# Mutating a nanobody against an IrrE N-terminal-like protein

The target is an IrrE N-terminal-like domain-containing protein from Clostridiaceae: MRQNEIIELARGIRKKFNTINTFEICEKLDIPISFTKLKPNIYPAYTIQVGEKPVINLNVHFTVESQLVLCAHELGHVLMHSDKIINQFNDNHNGNYEYEANLFAVALLFNQDSICIDMREMDNYMLKNLLDYNIHLKM

The starting binder is a 117-residue nanobody: QVQLQESGGGLVEAGGSLRLSCLGSGLTSDLFKVGWFRQAPGKEREFVASIITDYPFTNYADSVKGRFTISRDNAKNTVYLQMSSLKPEDTAVYYCAGSRRAGYDVWGQGTQVTVSS

Folding the sequences together gives this model.
């Protein structure tokens, strides 16, 4: 229901900061990024609220390119969901937050012209597969 | 410096409507997001609504969804909270807050809203 709003937000962020480098976007928004060395089967990335400030954590066992993609997903949570206290929702009532974060990440990182299907018509499985295509552990 | 000033609070009967304004001054172009929060006596401050400034993306607390509308007039540097179908439970001090970065780091002084039964 909010696909157009999510896409416009992502495109607006890209235009406002003139970049798709999500580390740079987080820096300009003063969203702290922390890094973990936990085993890769635990979490690739997550967001927690520290005081009133969200913090994105990225797993350093993934390549930097993968961390940028994972960061785009977490940035979606920060921008769209943090006002509802994300860390108190283990399984949110709407069931949509992961879909919304994935749509945000795709809209931020890809031009619609580079995707054969309209991203508004992609379900969460398709969005996640597009993002995951380039997520790799470091050798 | 960014400063925020609320106005429009007051006494209103249950079922009534009220429009709050949040006027920004100073470097308001630095604001990424503006939110409304409220605090009733003896309770913790709670989120009400927010709007991202340049590309409107709105969020509402479940308790106000469908009754309250947040909007922005960029020409006037003002964010509005239109409140409808007011209930006594909406009685609180309402705060406007601005986010220059990720967190809300600019706050107004608050305006009292009292909904009589």
């Amino acid at each position: 229901m909010r696909q157009n709003e999510i896409i416009e937000l992502a495109r607006g962020i890209r235009k406002k900061f003139n970049t798709i480098n999500t580390f740079e976007i987080c820096e300009k928004l003063d969203i702290p990024i922390s890094f973990t060395k936990l085993k890769p089967n635990i979490y690739p990335a997550y967001t927690i609220q520290v005081g009133e400030k969200p913090v994105i954590n990225l797993n350093v066992h993934f390549t930097v390119e993968s961390q940028l993609v994972l960061c785009a997903h977490e940035l979606g949570h920060v921008l769209m969901h943090s006002d509802k206290i994300i860390n108190q929702f283990n399984d949110n009532h709407n069931g949509n937050y992961e879909y919304e974060a994935n749509l945000f990440a795709v809209a931020l990182l890809f031009n619609q012209d580079s995707i054969c299907i309209d991203m508004r018509e992609m379900d969460n499985y398709m969005l996640k597969n597009l993002l995951d295509y380039n997520i790799h552990l470091k050798m | 410096q960014v400063q925020l000033q609320e106005s429009g609070g007051g006494l209103v009967e249950a079922g009534g409507s009220l429009r709050l304004s949040c006027l920004g001054s100073g470097l308001t172009s630095d604001l990424f997001k503006v939110g409304w929060f409220r605090q009733a006596p003896g309770k913790e401050r709670e989120f009400v609504a927010s709007i991202i400034t340049d590309y409107p993306f709105t969020n509402y607390a479940d308790s106000v969804k469908g009754r309250f509308t947040i909007s922005r007039d960029n020409a006037k540097n003002t964010v509005y909270l239109q409140m409808s179908s007011l209930k006594p439970e909406d009685t609180a001090v309402y705060y406007c807050a601005g986010s220059r970065r990720a967190g809300y780091d600019v706050w107004g002084q608050g305006t009292q809203v009292t909904v009589s039964s």

The site is mostly helical. Target L9, I13, L29, V78, L79 and M80 offer hydrophobic surface, with charged R2, E5, K16 and D83 alongside. Loop residues D30, I31 and E52 and strand residues K53 and P54 complete the area near the binder's CDR3.

All structures and binding changes here are computed predictions, not experimental observations. Numbering is sequential along each chain, with no antibody scheme. Mutations are always in the binder, and each candidate is built from and compared with the baseline, the best design so far.

## I52Y

So, I52Y versus the baseline: the candidate is predicted to bind far more weakly. I52 in CDR2 rests against target L9, and with tyrosine the model finds no reliable complex. The ring may be too bulky for this spot.

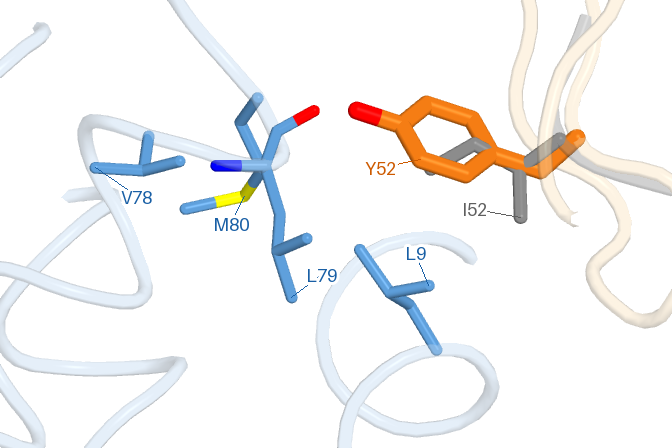
I52Y laid onto the earlier pose near target L9, V78, L79 and M80, with the old side chain gray, the new one orange and target residues blue. Dashes in these pictures mark polar contacts in a single prediction; the text counts only contacts that most of the models share.

## F57D

Let's talk about F57D: it is predicted to hurt binding badly. F57 in CDR2 lies against target R2, E5, L9 and M80, and the aspartate version has no dependable placement. A short, charged side chain probably cannot cover that hydrophobic surface.

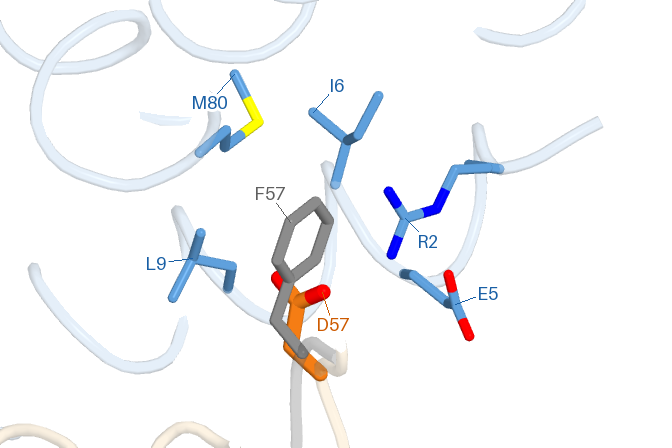
F57D overlaid on the earlier pose, with target R2, E5, L9 and M80.

## Y55I

Per the model, Y55I probably boosts affinity. In CDR2, Y55 sits only on target G12, whereas isoleucine also reaches L9 and I13, although binder I52 loses its L9 contact. Glycine leaves a shallow spot on the helix, and a branched aliphatic side chain seems to nestle there better than a ring. Y55I joins the baseline.

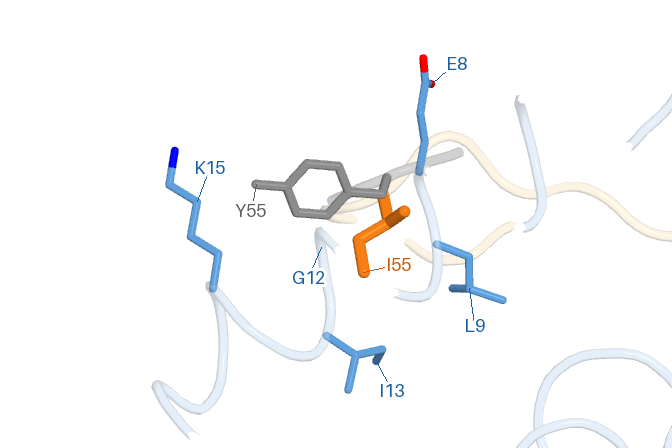
Y55I beside target L9, G12 and I13.

## A102I

Against the baseline, A102I is predicted to make a better binder. This CDR3 residue keeps its backbone hydrogen bond to target L29 and its contacts with I31 and P54, and now extends to V78. It likely fills hydrophobic space that alanine leaves empty. A102I is carried forward.

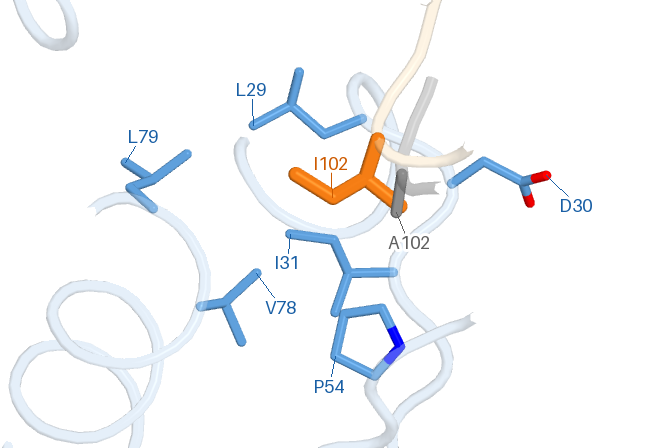
A102I among target L29, I31, P54 and V78.

## T58Q/R101L

Swapping in T58Q/R101L is expected to weaken binding. In CDR2, T58's backbone hydrogen bond to target R2 gives way to a glancing contact. In CDR3, leucine still meets target L29 and D30, while framework F47 gains a backbone hydrogen bond to target N87. Either the lost bond or the missing positive charge near D30 could be responsible. Neither mutation is kept.

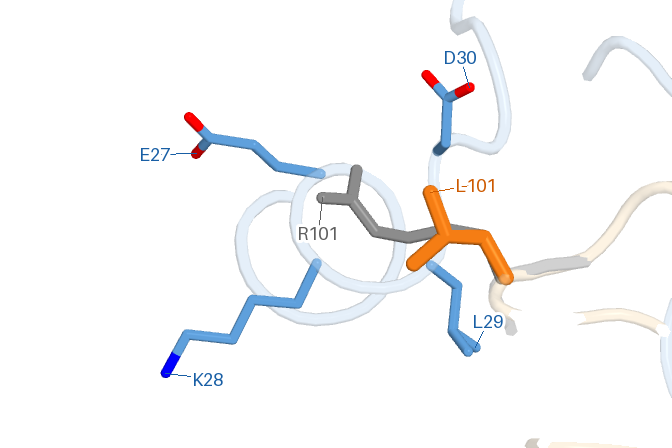
R101L next to target K28, L29 and D30.

## I55Y/Y104K

The predicted verdict on I55Y/Y104K: a severely impaired binder. I55 covers target L9, G12 and I13, and Y104 in CDR3 both leans on and hydrogen-bonds to target D83. The candidate has no convincing pose. It undoes an earlier gain, and lysine may be a poor substitute for the ring despite its complementary charge.

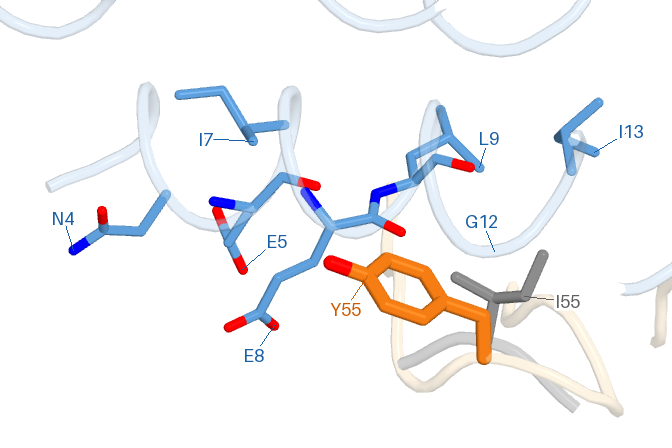
I55Y superimposed on the earlier pose near target L9, G12 and I13.

## T53I/G103Y

So, T53I/G103Y versus the baseline: tighter binding is predicted. Position 53 in CDR2 makes no lasting target contact before or after. In CDR3, tyrosine adds a contact with target K53 where glycine has none. Rings can lie well along a lysine, but an indirect effect of T53I is also possible. Both mutations enter the baseline.

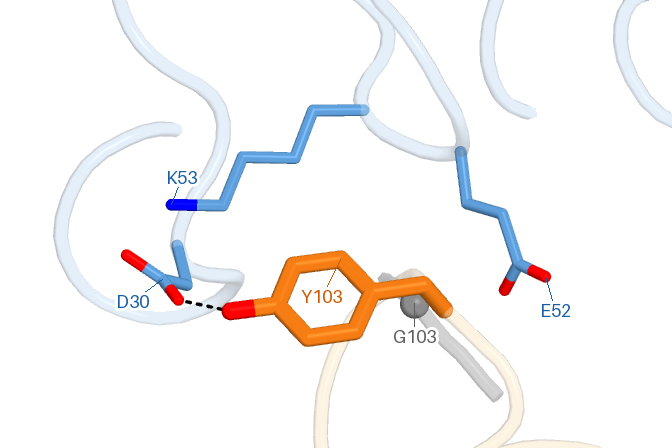
G103Y near target D30, E52 and K53.

## F32S

Next, F32S is predicted to damage binding heavily. F32 in CDR1 spans target I13, K16, L29 and L79, and with serine the model cannot settle on a complex. A small polar side chain presumably leaves this largely greasy patch unfilled.

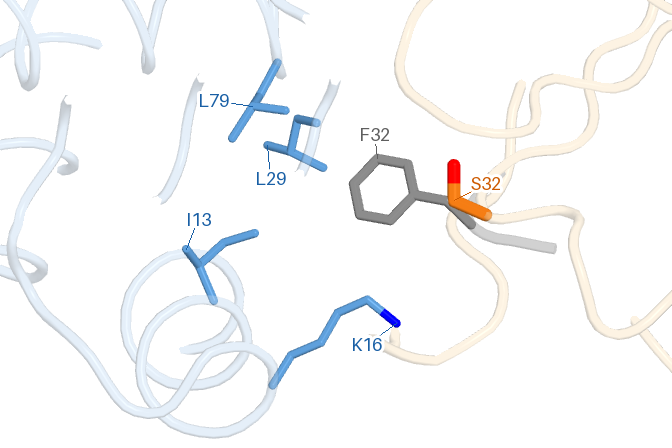
F32S facing target I13, K16, L29 and L79.

## F32M/Y103E

Per the model, F32M/Y103E probably lowers affinity sharply. Methionine retains only target L29 from the F32 patch. Glutamate stays against target K53 and adds a salt bridge, while binder T58 loses a hydrogen bond to target E5. The new ion pair does not rescue the candidate, and reduced packing at 32 is the likelier problem.

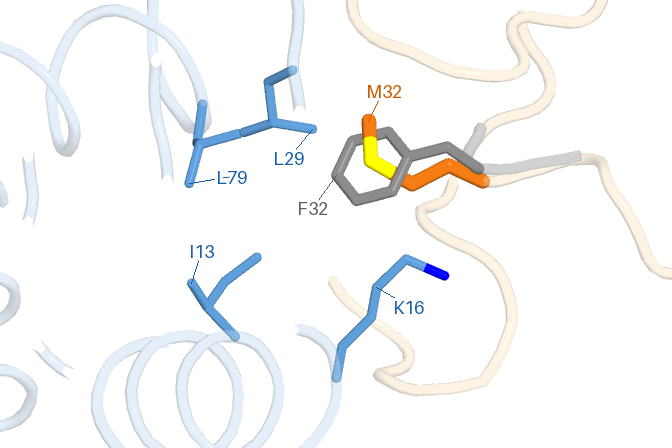
F32M with target I13, K16, L29 and L79.

## F57L

Against the baseline, F57L is predicted to make a much poorer binder. F57 here contacts target R2, E5, I6, L9 and M80, and leucine yields no trustworthy pose. Together with F57D, this suggests that the ring's size and flat shape matter as well as its hydrophobicity.

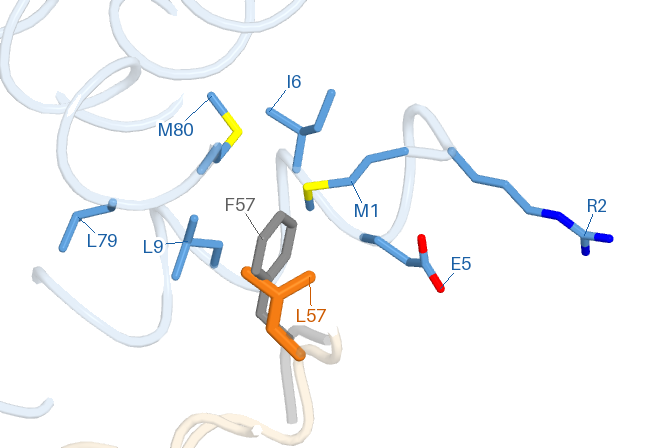
F57L among target R2, E5, I6, L9 and M80.

## Y103D/Y104R

Swapping in Y103D/Y104R is expected to leave a far weaker binder. On paper, each new charge complements the tyrosine's old partner, target K53 for 103 and target D83 for 104. Yet no reliable complex emerges. Charge matching apparently cannot make up for removing both rings.

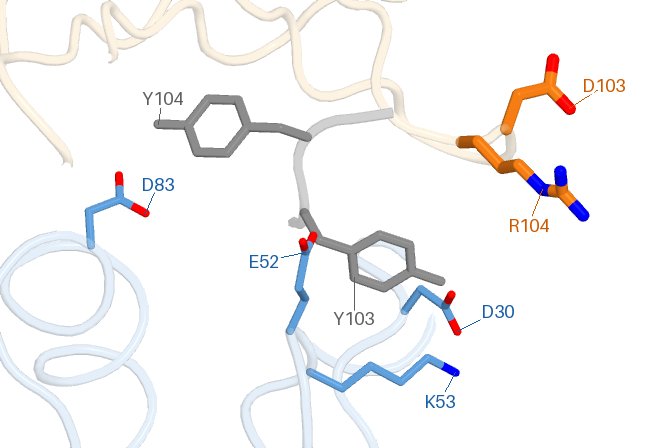
Y103D/Y104R laid onto the earlier pose, with target K53 and D83.

## I55Y/F57Y

For I55Y/F57Y, the computed verdict is strongly impaired binding. Position 55 falls back to target G12 alone, and binder I52 regains L9. Y57 hydrogen-bonds to target R2 but loses I6, and the bonds from binder T58 to E5 and binder N59 to R2 disappear. The hydroxyl may disturb this polar network, though the reversion at 55 prevents a clean reading.

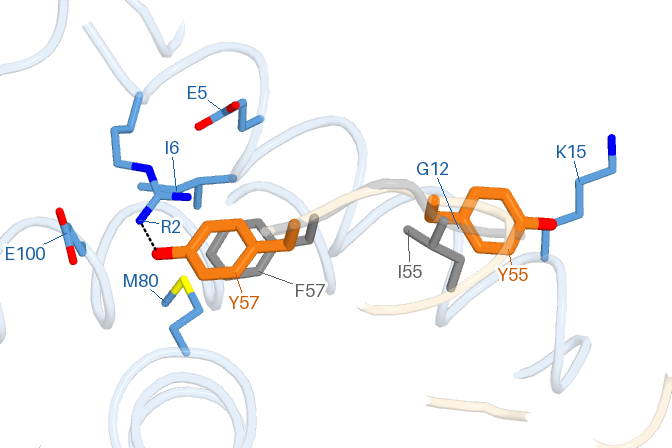
I55Y/F57Y near target R2, E5, I6, G12 and M80.

## R101E

So, R101E versus the baseline: predicted binding is much weaker. Glutamate still contacts target L29 and D30, but it puts a negative charge close to D30, and the bond from binder T58 to target E5 is lost. Repulsion is the natural inference. A preference for positive charge here would also fit the earlier R101L pair.

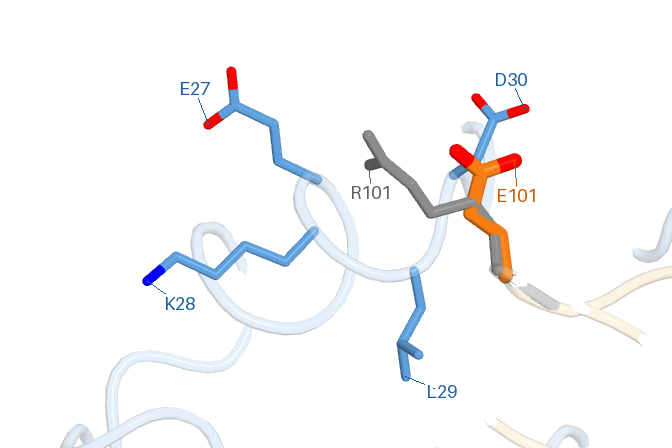
R101E beside target L29 and D30.

## P56G/Y103T

Now for P56G/Y103T, which is predicted to help binding. P56 in CDR2 only grazes target E5, and glycine makes no steady contact. Threonine trades Y103's packing against target K53 for light brushes with E52 and K53. Elsewhere, binder D54 recovers the salt bridge to target K16 seen in the starting design, and T58 loses its bond to target E5.

Glycine may let CDR2 settle more comfortably, but the two mutations are not separated. Evidently neither the ring at 103 nor that T58 bond is essential. This pair becomes part of the baseline.

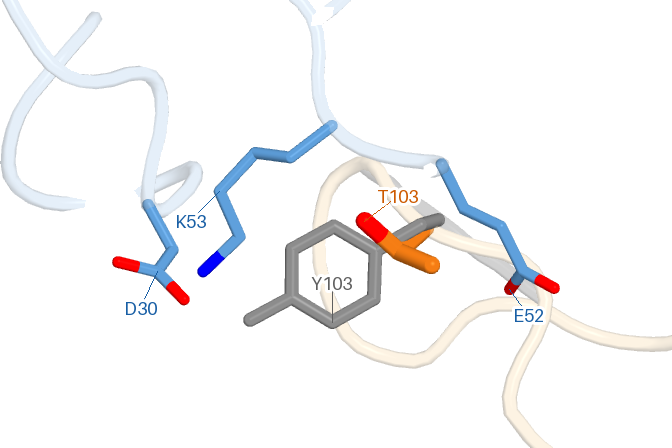
Y103T near target D30, E52 and K53.

## D54W/Y104R

Per the model, D54W/Y104R probably cuts affinity steeply. It removes the CDR2 carboxylate that pairs with target K16 and the tyrosine that holds target D83, and the model finds no credible pose. Either loss could explain the result.

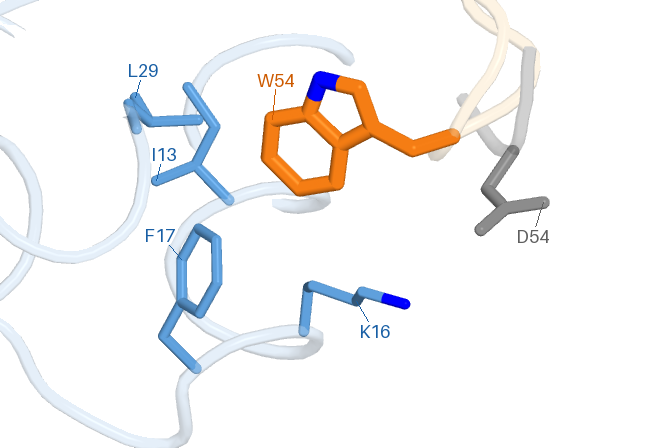
D54W near target I13, K16, F17 and L29.

## F32M/F57Q

Against the baseline, F32M/F57Q is predicted to bind far more poorly. The rings over target I13, K16, L29 and L79 and over R2, E5, I6, L9 and M80 are both gone, and the complex cannot be placed reliably. Flexible side chains probably reproduce neither broad contact.

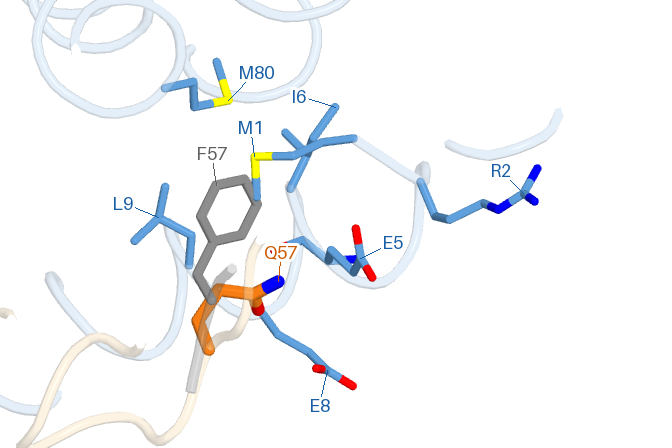
F57Q with target R2, E5, I6, L9 and M80.

## F32V/I55G

Swapping in F32V/I55G is expected to weaken binding greatly. Valine only skims target K16 and L29, and glycine skims E5, E8 and L9. Binder I52 picks up target L9 and M80, and D54 meets G12 but loses its K16 salt bridge. Binder F47 lets go of target K84 and N87. Shrinking both hydrophobic side chains seems to shift the whole interface.

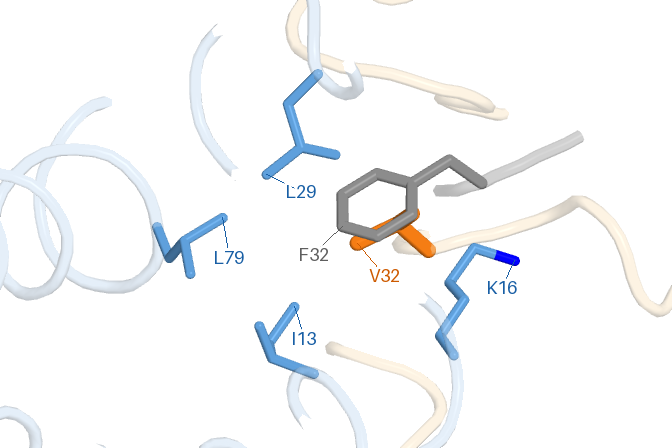
F32V facing target I13, K16, L29 and L79.

## F57K/Y104H

The modelled verdict on F57K/Y104H: a badly impaired binder, with no dependable pose. Lysine brings a positive charge to the hydrophobic patch beside target R2, and histidine may be too short to copy Y104's bond to target D83. The other results at 57 suggest that mutation could suffice, so histidine's own effect is unclear.

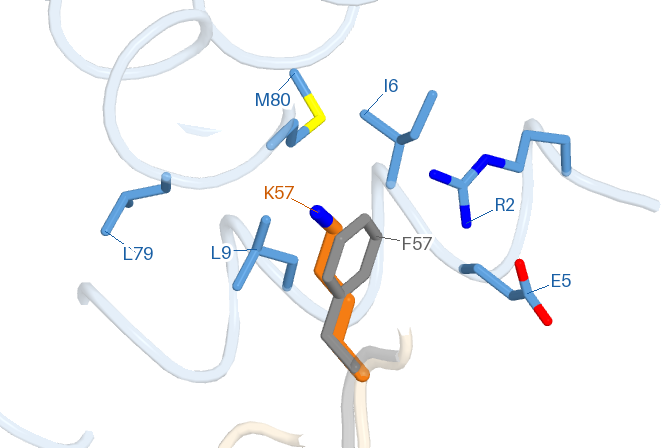
F57K overlaid on the earlier pose, with target R2, E5, L9 and M80.

## The resulting design

The best design is the P56G/Y103T candidate, which differs from the start by T53I/Y55I/P56G/A102I/G103T. It has a confidently modelled interface and is predicted to bind far better than the starting nanobody.

Its sequence is: QVQLQESGGGLVEAGGSLRLSCLGSGLTSDLFKVGWFRQAPGKEREFVASIIIDIGFTNYADSVKGRFTISRDNAKNTVYLQMSSLKPEDTAVYYCAGSRRITYDVWGQGTQVTVSS

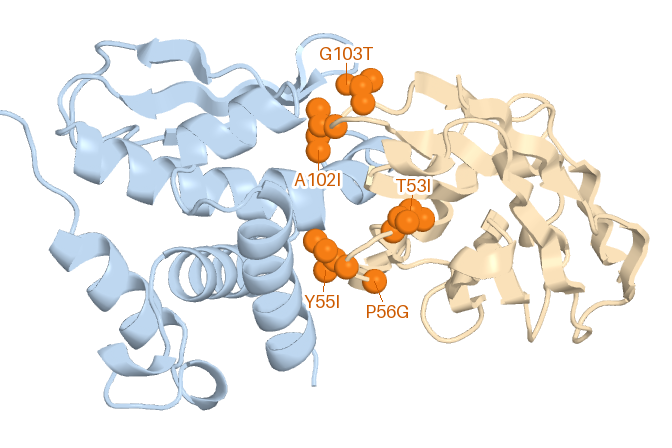
The whole final complex, with the target pale blue, the binder pale orange and side chains that differ from the start as orange spheres.

## What this target wants from a binder

The predictions favor phenylalanine at binder 32, over target I13, K16, L29 and L79, and at 57, over R2, E5, I6, L9 and M80. Every candidate replacing either falls far behind. They also favor isoleucine at 55, against target L9, G12 and I13, and at 102, reaching V78. Those are the gains traceable to single mutations.

Around this hydrophobic core, the modelled interface relies on polar partners. Binder K33, S50 and Y104 converge on target D83, D54 pairs with K16, and T58 and N59 hydrogen-bond to R2. Framework F47 adds contacts with target D83, K84 and N87. Tyrosine at 104 and arginine at 101 look worth keeping, although 104 is only ever changed alongside another position. Position 103 accommodates tyrosine or threonine, while the separate contributions of I53 and G56 remain unresolved.

The predictions argue against tyrosine at 52, a negative charge at 101 beside target D30, and trading the rings at 32, 57 or 104 for smaller or charged side chains, even when a salt bridge looks available.